# Nanobody mutations at a loop-rich site on a PRY1-like protein

An arginine stands out at this site on protein PRY1-like isoform X2 from Macrosiphini, carrying a positive charge in a loop of otherwise mostly uncharged residues. The binder is a 121-residue nanobody. All structures and effects on binding described here are computed, and none is measured.

Target sequence: MALNDLSQNWANELAKRDVASHRPNNAYGENIYTIKSTEQVTELGIKAVNSWYNEIKYFDFQGSNDDMAASTKAFHFTQVIWKDSSELGVGASKSSKSGKLYVVCNYDPHGNIRSQFKDQVLQPSAGVP

Starting binder: EVQLVESGGGTVQPGGSLRLSCEVSGTTSIILAMGWDRQAPGKQRELVATIDSRGKINYADSVKGRFAISRDKDKNTVYLEMNNLKPEDTAVYYCDVELAGDGYYGREFSWGQGTQVTVSS

Modelled complex:
């Protein structure tokens, strides 16, 4: 569970610093979610994924790879659904200063590679009720 | 500070070949992908070829079967073998690198100064 340990260690650092920022020089894709809540850590995973997935509204499935690579507002969404990212690590921690919760996910292999969006980010099935 | 040094450009006749190289230095960041873009006069810059850290290669449709990208990990050097060159391949070719970064999106890009490739009879 090396990705879990990596993710948990970074979540602990973010909670200590009380600021959301990416791990420097990270070989893995990384999504970070923050919220001020009394909820349990286990419930945060669903909220984090929903928040990241909702960036689908910024993504143009009809765009070129260059258009998609420029659509940075959707990058949490594109990492979540990146076809080849087959390994996931999860960590979460709470800041004692602010009460903010930090959820960190790391994805292996790293998604959001400029040339690969059309191959890796597939359009959701049409007709889903 | 990251530096990219391109070489191998020049003028060739149609059907000729050139080999571009680009050495990346001045960074301790993990290289996620390396590649080549090109820009012809009056046109938008376009992606030509990329190779990522796992060896996955992508080519523009216009160069498939004629160009080959490769990487020497020990030297942080990327190469572009360009064969059967056509007048339409005339452009400035830019080496690019995608680095692990910091900030909200987790990556950074850098480009070289470019090397001219001219295909003319």
């Amino acid at each position: 569970m090396a990705l879990n340990d990596l993710s948990q260690n970074w979540a602990n650092e973010l909670a200590k610093r009380d600021v959301a920022s990416h791990r420097p020089n990270n070989a893995y894709g990384e999504n970070i979610y923050t919220i001020k809540s009394t909820e349990q850590v286990t419930e945060l995973g669903i909220k984090a994924v929903n928040s990241w997935y909702n960036e689908i509204k910024y993504f143009d499935f009809q765009g070129s790879n260059d258009d998609m690579a420029a659509s940075t507002k959707a990058f949490h969404f594109t990492q979540v659904i990146w076809k080849d990212s087959s390994e996931l690590g999860v960590g979460a921690s709470k800041s004692s200063k602010s009460g903010k919760l930090y959820v960190v996910c790391n994805y292996d292999p790293h998604g959001n590679i400029r040339s690969q969006f059309k191959d890796q980010v597939l359009q959701p099935s049409a007709g889903v009720p | 500070e990251v530096q990219l040094v391109e070489s191998g450009g020049g003028t060739v006749q149609p059907g000729g070949s050139l080999r571009l190289s680009c050495e990346v230095s001045g960074t301790t960041s993990i290289i996620l992908a390396m590649g080549w873009d090109r820009q012809a006069p009056g046109k938008q810059r376009e992606l030509v070829a990329t190779i990522d850290s796992r060896g996955k290669i992508n080519y523009a449709d216009s160069v498939k079967g004629r160009f080959a990208i490769s990487r020497d990990k020990d030297k942080n050097t990327v190469y572009l073998e360009m064969n059967n060159l056509k007048p339409e391949d005339t452009a400035v070719y830019y080496c690019d690198v995608e680095l692990a970064g910091d900030g909200y999106y987790g990556r950074e890009f850098s480009w070289g100064q470019g090397t001219q490739v001219t295909v003319s009879s």

Numbering is sequential along each chain and follows no antibody scheme. In the starting model, the arginine, target R114, forms salt bridges with binder D37 and D96. CDR1 lies against target N25, CDR2 against target S115 and Q116, and CDR3 extends to the helix bearing target T72 and F75. Each candidate carries mutations in the binder and is compared with the baseline, the best design up to that point.

## The edge at target N25 and H22

The complex formed with I30->V/Y104->S is likely no different in strength from the baseline. In CDR1, valine keeps the backbone hydrogen bond to target N25 and the packing on target N25 and A27. In CDR3, serine gives up the tyrosine's backbone hydrogen bond to target H22 and its packing on target H76, which suggests that these contacts matter little. Neither mutation is retained.

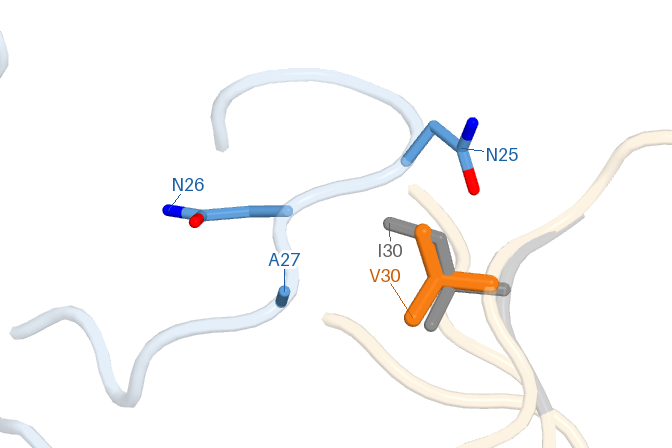
I30->V beside target N25, N26 and A27, with the old side chain in gray, the new one in orange and target residues in blue. Each close-up shows one of several predicted models, with close polar atoms joined by dashes; a bond that most other predictions lack is treated as absent in the text.

## CDR2 and the loop from target N112 to Q116

The T50->L/R107->H candidate's predicted engagement with the target fades sharply. T50 in CDR2 hydrogen-bonds to and packs on target S115, while R107 in CDR3 bonds to the backbone of target A69 and N112 and rests on target F75. Leucine has no hydroxyl and histidine lacks arginine's reach, but the candidate has no reliable pose, so either could be responsible.

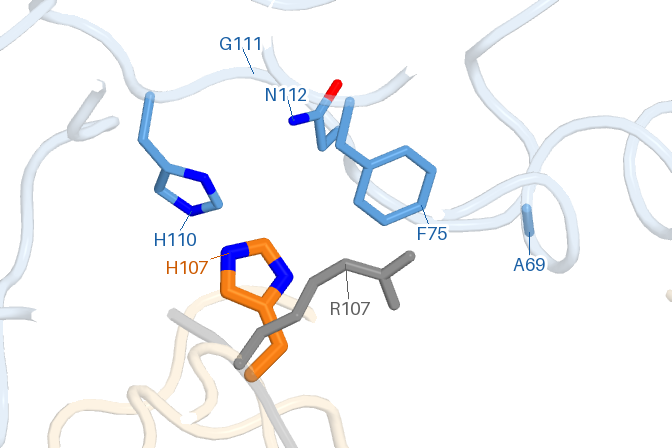
R107->H with target A69, F75, H110, G111 and N112.

Once D52->E/G106->H is introduced, the modelled interaction weakens greatly, again without a dependable pose. D52 in CDR2 hydrogen-bonds to target Q116, and G106 in CDR3 only grazes target H22 and H110. A longer acid may misplace that bond, or histidine may crowd a turn suited to glycine.

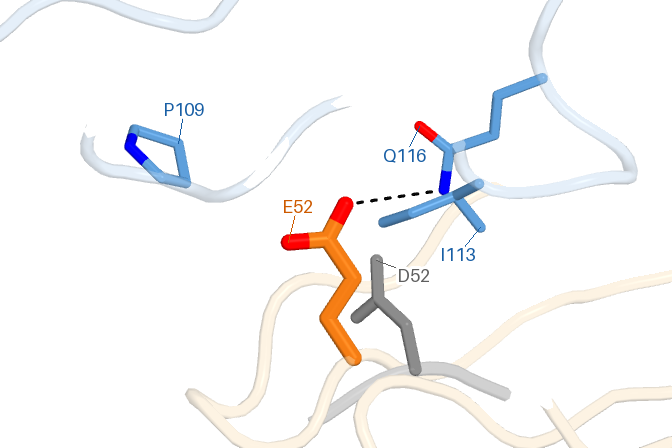
D52->E with target P109, I113 and Q116.

Introducing D52->T alone brings a predicted decline in binding. Threonine loses the hydrogen bond to target Q116 and scarcely reaches it. Nearby, binder K56 stops packing on Q116 and gains a salt bridge with target D84, which apparently does not compensate. The starting design remains the baseline.

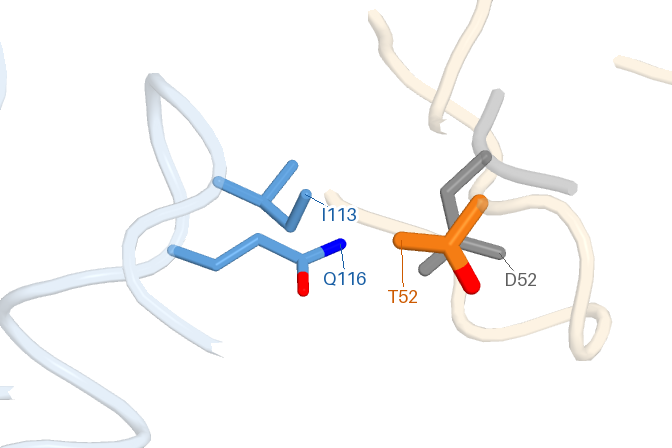
D52->T with target I113 and Q116.

Given E98->D, the candidate is expected to fall short of the baseline. The CDR3 glutamate packs on target I113 and accepts a hydrogen bond from the backbone of target R114, whereas aspartate only brushes both. Because the charge is unchanged, side-chain length is the likely requirement.

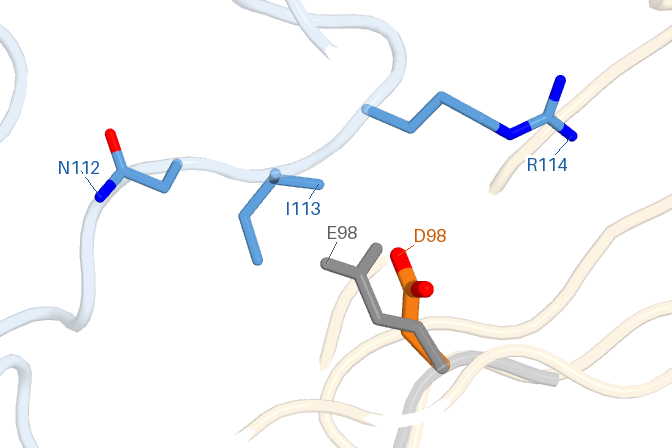
E98->D with target N112, I113 and R114.

S29->N/D96->N is predicted to bind more tightly than the baseline. In CDR1, asparagine packs on target N25, which serine hardly reaches. In CDR3, neutralizing D96 removes its salt bridge with target R114, while framework residue W111 of the binder comes to pack on that arginine. The bridge thus seems dispensable, although the gain cannot be assigned to either mutation. Both are carried forward.

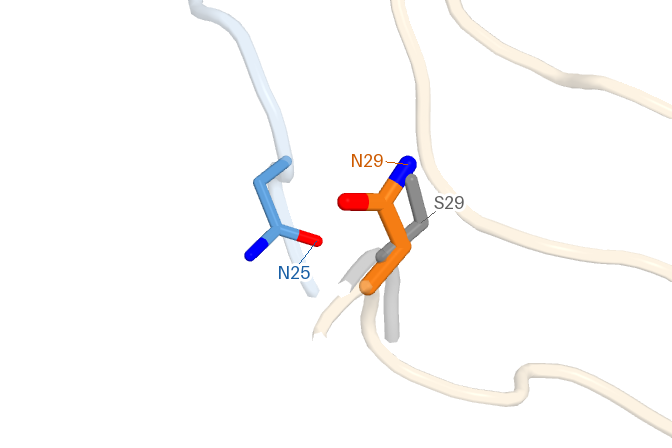
S29->N beside target N25.

## CDR3 and the neighboring loops

The complex bearing D52->Y/Y104->H is likely far looser than the new baseline. Tyrosine replaces the small acid that bonds to target Q116 with a bulky ring, and histidine replaces a tyrosine that now packs on target T72. No trustworthy pose emerges. Position 52 is the stronger suspect, given its earlier sensitivity, but this is an inference.

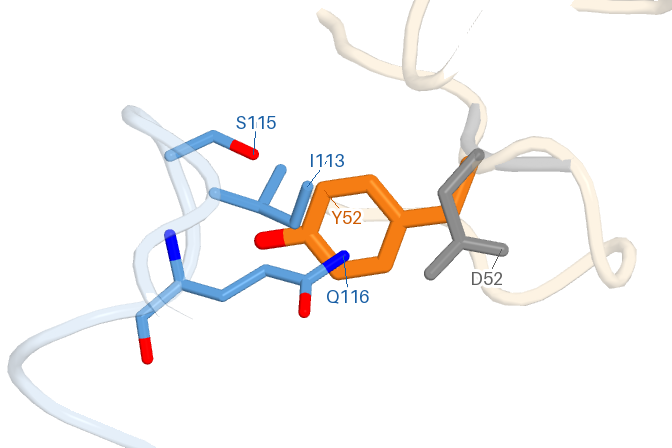
D52->Y, with the candidate laid onto the earlier design's pose, beside target I113, S115 and Q116.

With Y105->G/R107->E, engagement with the target likely fades. Both original CDR3 side chains pack on target F75, and glycine leaves almost nothing in the tyrosine's place. Glutamate trades the arginine's packing and its bond to the backbone of target N112 for packing and a hydrogen bond on target H110. Uncovering the hydrophobic ring of F75 plausibly outweighs these new contacts.

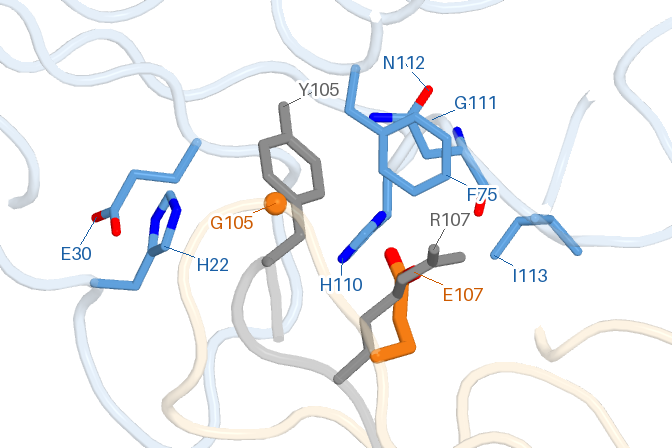
Y105->G/R107->E with target H22, E30, F75, H110 and N112.

Once A100->L/Y105->K is introduced, the predicted interaction weakens greatly. Lysine finds no stable contact to replace the tyrosine's packing on target F75, and leucine packs on target N26, whereas alanine lies on target N25. Binder R107 gains a bond to the backbone of target G111, but binder N29 loses its packing on N25, I30 its backbone bond to N25, and W111 its packing on target R114. Such scattered losses suggest a shifted pose.

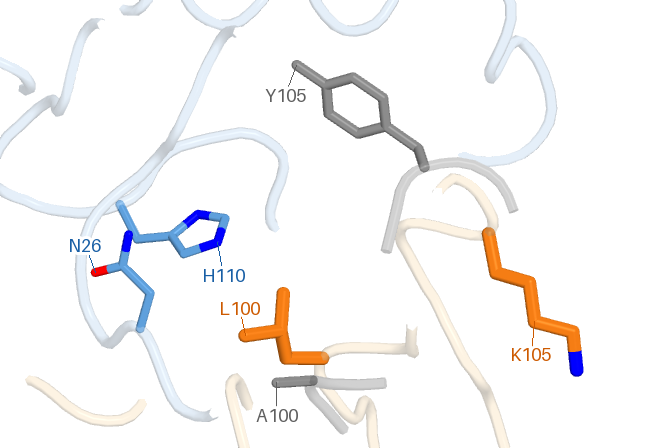
A100->L/Y105->K, with the old binder laid onto the new pose, beside target N26 and H110.

Introducing K56->R/N96->K gives a steep decline in predicted binding. In CDR2, K56 packs on target Q116 and pairs with target D119. Arginine pairs with both target D84 and D119 but comes close to the like charge of target K83, and binder N58 gains a bond to D119. K96 makes no lasting contact, and binder D37 loses its salt bridge with target R114, perhaps because the new lysine competes for the acid or repels the arginine.

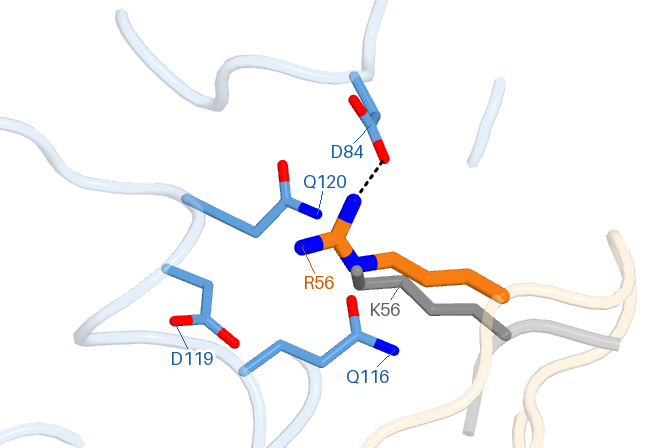
K56->R with target D84, Q116, D119 and Q120.

Given N29->S/A100->L, the candidate is expected to fall far short of the baseline. Both original residues pack on target N25, and the candidate cannot be placed with confidence. Serine at 29 is compatible with the starting pose, whereas leucine at 100 appears in both this and another large loss. Limited room at 100 is therefore a reasonable inference, though that mutation is not tested alone.

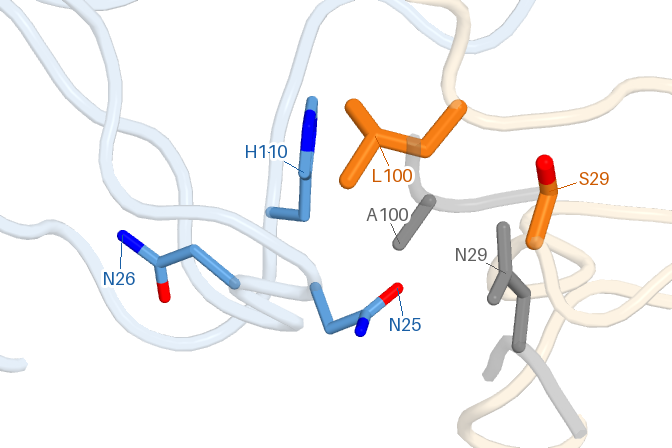
N29->S/A100->L with target N25, N26 and H110.

## The surface around target H110 and I113

L32->N/R107->L is probably much looser than the baseline. In CDR1, leucine packs on target H110, but the polar asparagine makes only glancing contact with it and target I113. L107 packs on H110 at the expense of the arginine's contacts with target F75 and N112. Binder N58 gains packing on target S115, while binder K56 loses its bridge to target D119. Either mutation could account for the loss.

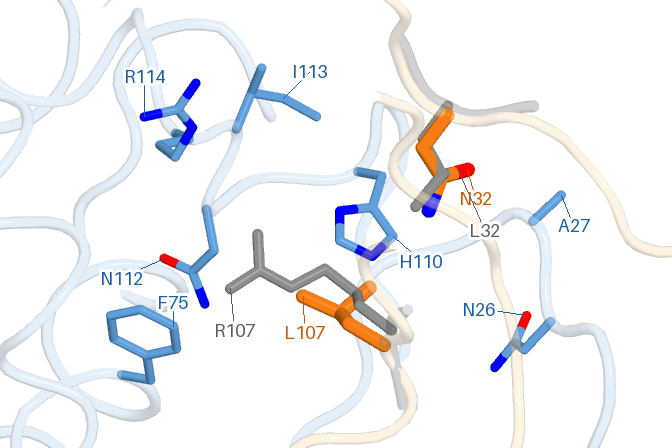
L32->N/R107->L with target F75, H110, N112 and I113.

The complex formed with D52->S is likely looser than the baseline. Like threonine, serine fails to keep the hydrogen bond to target Q116, and binder K56 again pairs with target D84. Binder Y104 gains contacts with target T72 and F75, but binder N29, E98 and W111 lose their packing on target N25, I113 and R114, respectively. A short hydroxyl side chain appears to be a poor substitute for this carboxylate.

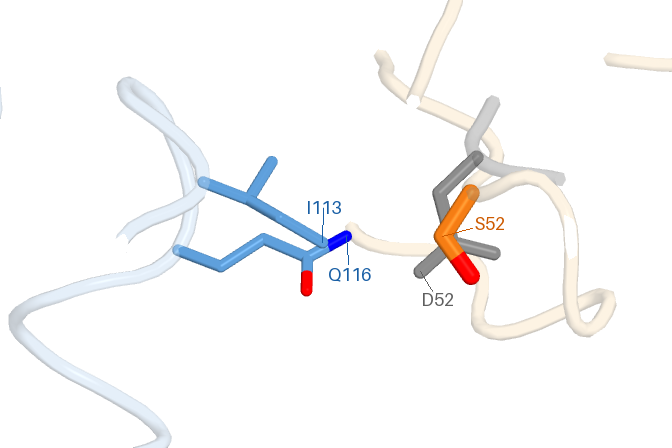
D52->S with target I113 and Q116.

The L32->Y candidate's engagement with the target likely intensifies. Tyrosine preserves the packing on target H110 and adds a hydrogen bond to the backbone of target N26, so a ring with a polar tip seems well matched to this position. Elsewhere, binder S53 bonds to H110, and binder Y104 bonds to the backbone of target T72 and packs on target F75. This single mutation joins the baseline.

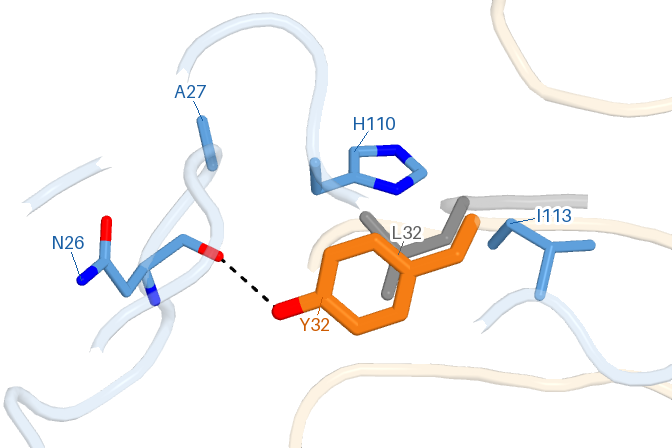
L32->Y with target N26, A27, H110 and I113.

Once Y104->P/R107->M is introduced, the predicted interaction strengthens. Proline keeps only the packing on target T72 and may stiffen CDR3. Methionine exchanges the arginine's bonds to the backbone of target G111 and N112 for packing on target H110 and N112. Binder S53 loses its bond to H110, but binder Y32, E98 and Y105 gain packing on target I113, R114 and Q79, respectively. The pair may let the loop seat more closely, although their separate effects are unknown. Both are carried forward.

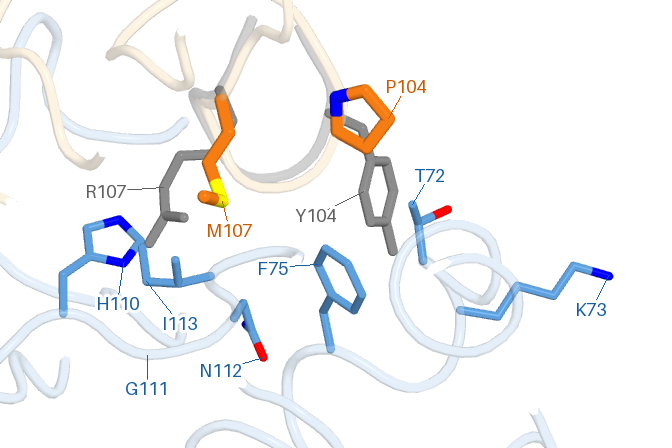
Y104->P/R107->M with target T72, F75, H110, G111 and N112.

Introducing E98->R/Y105->M produces a large decline in predicted binding. Arginine loses the glutamate's hold on target I113 and R114, merely skims target N112, and places a positive charge in this basic neighborhood. Baseline Y105 nestles among target H22, E30, F75, Q79, H110 and N112, hydrogen-bonding to target N31 and the E30 backbone, whereas methionine packs only on target F75 and H76. Binder M107 moves its packing from N112 to F75, and binder Y32 and W111 lose theirs on I113 and R114. Both mutations plausibly contribute.

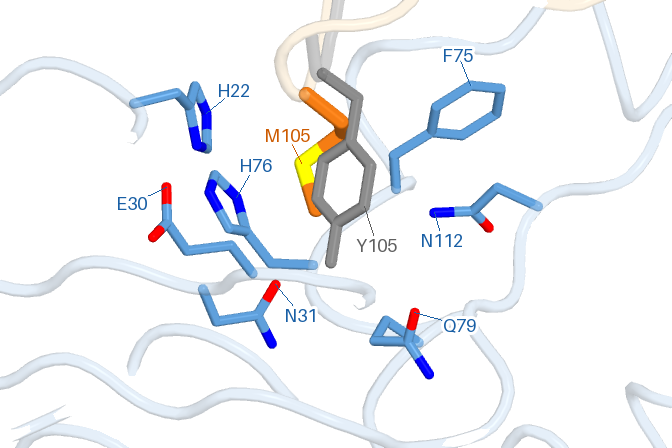
Y105->M with target H22, E30, N31, F75, H76, Q79 and N112.

## The complete interface

The best design carries S29->N/L32->Y/D96->N/Y104->P/R107->M. It has a confidently modelled interface and is predicted to bind far better than the starting nanobody.

Final binder: EVQLVESGGGTVQPGGSLRLSCEVSGTTNIIYAMGWDRQAPGKQRELVATIDSRGKINYADSVKGRFAISRDKDKNTVYLEMNNLKPEDTAVYYCNVELAGDGPYGMEFSWGQGTQVTVSS

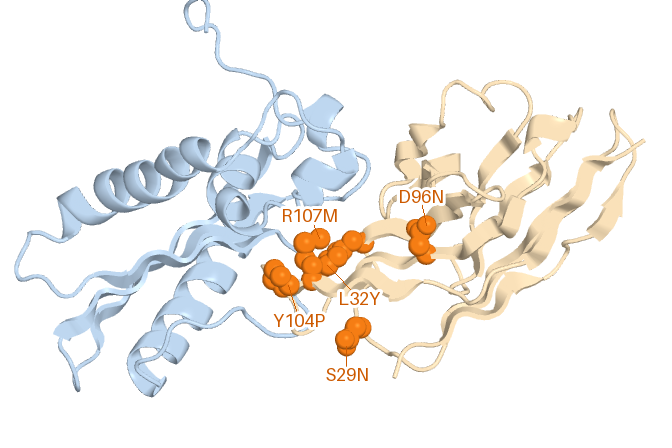
The final complex, with the target in pale blue, the binder in pale orange and side chains that differ from the start as orange spheres.

The predictions favor a binder that holds the target's loop from H110 to Q116 with side chains of well-matched length. Single mutations give the clearest evidence: aspartate at binder position 52 for target Q116, glutamate at 98 for target I113 and the R114 backbone, and tyrosine at 32 to span target H110 and N26. In the best model, target R114 pairs with binder D37 and packs against binder F109 and W111, with no need for an acid at 96. Binder T50 bonds to target S115.

Paired mutations give less certain support for tyrosine at 105 in the pocket beside target F75, a small residue at 100 and asparagine at 29 against target N25, and proline at 104 together with methionine at 107. The predictions disfavor replacing D52, shortening E98 or removing the ring of Y105, and they hint that positive charge at 96 or 98 and bulk at 100 should be avoided.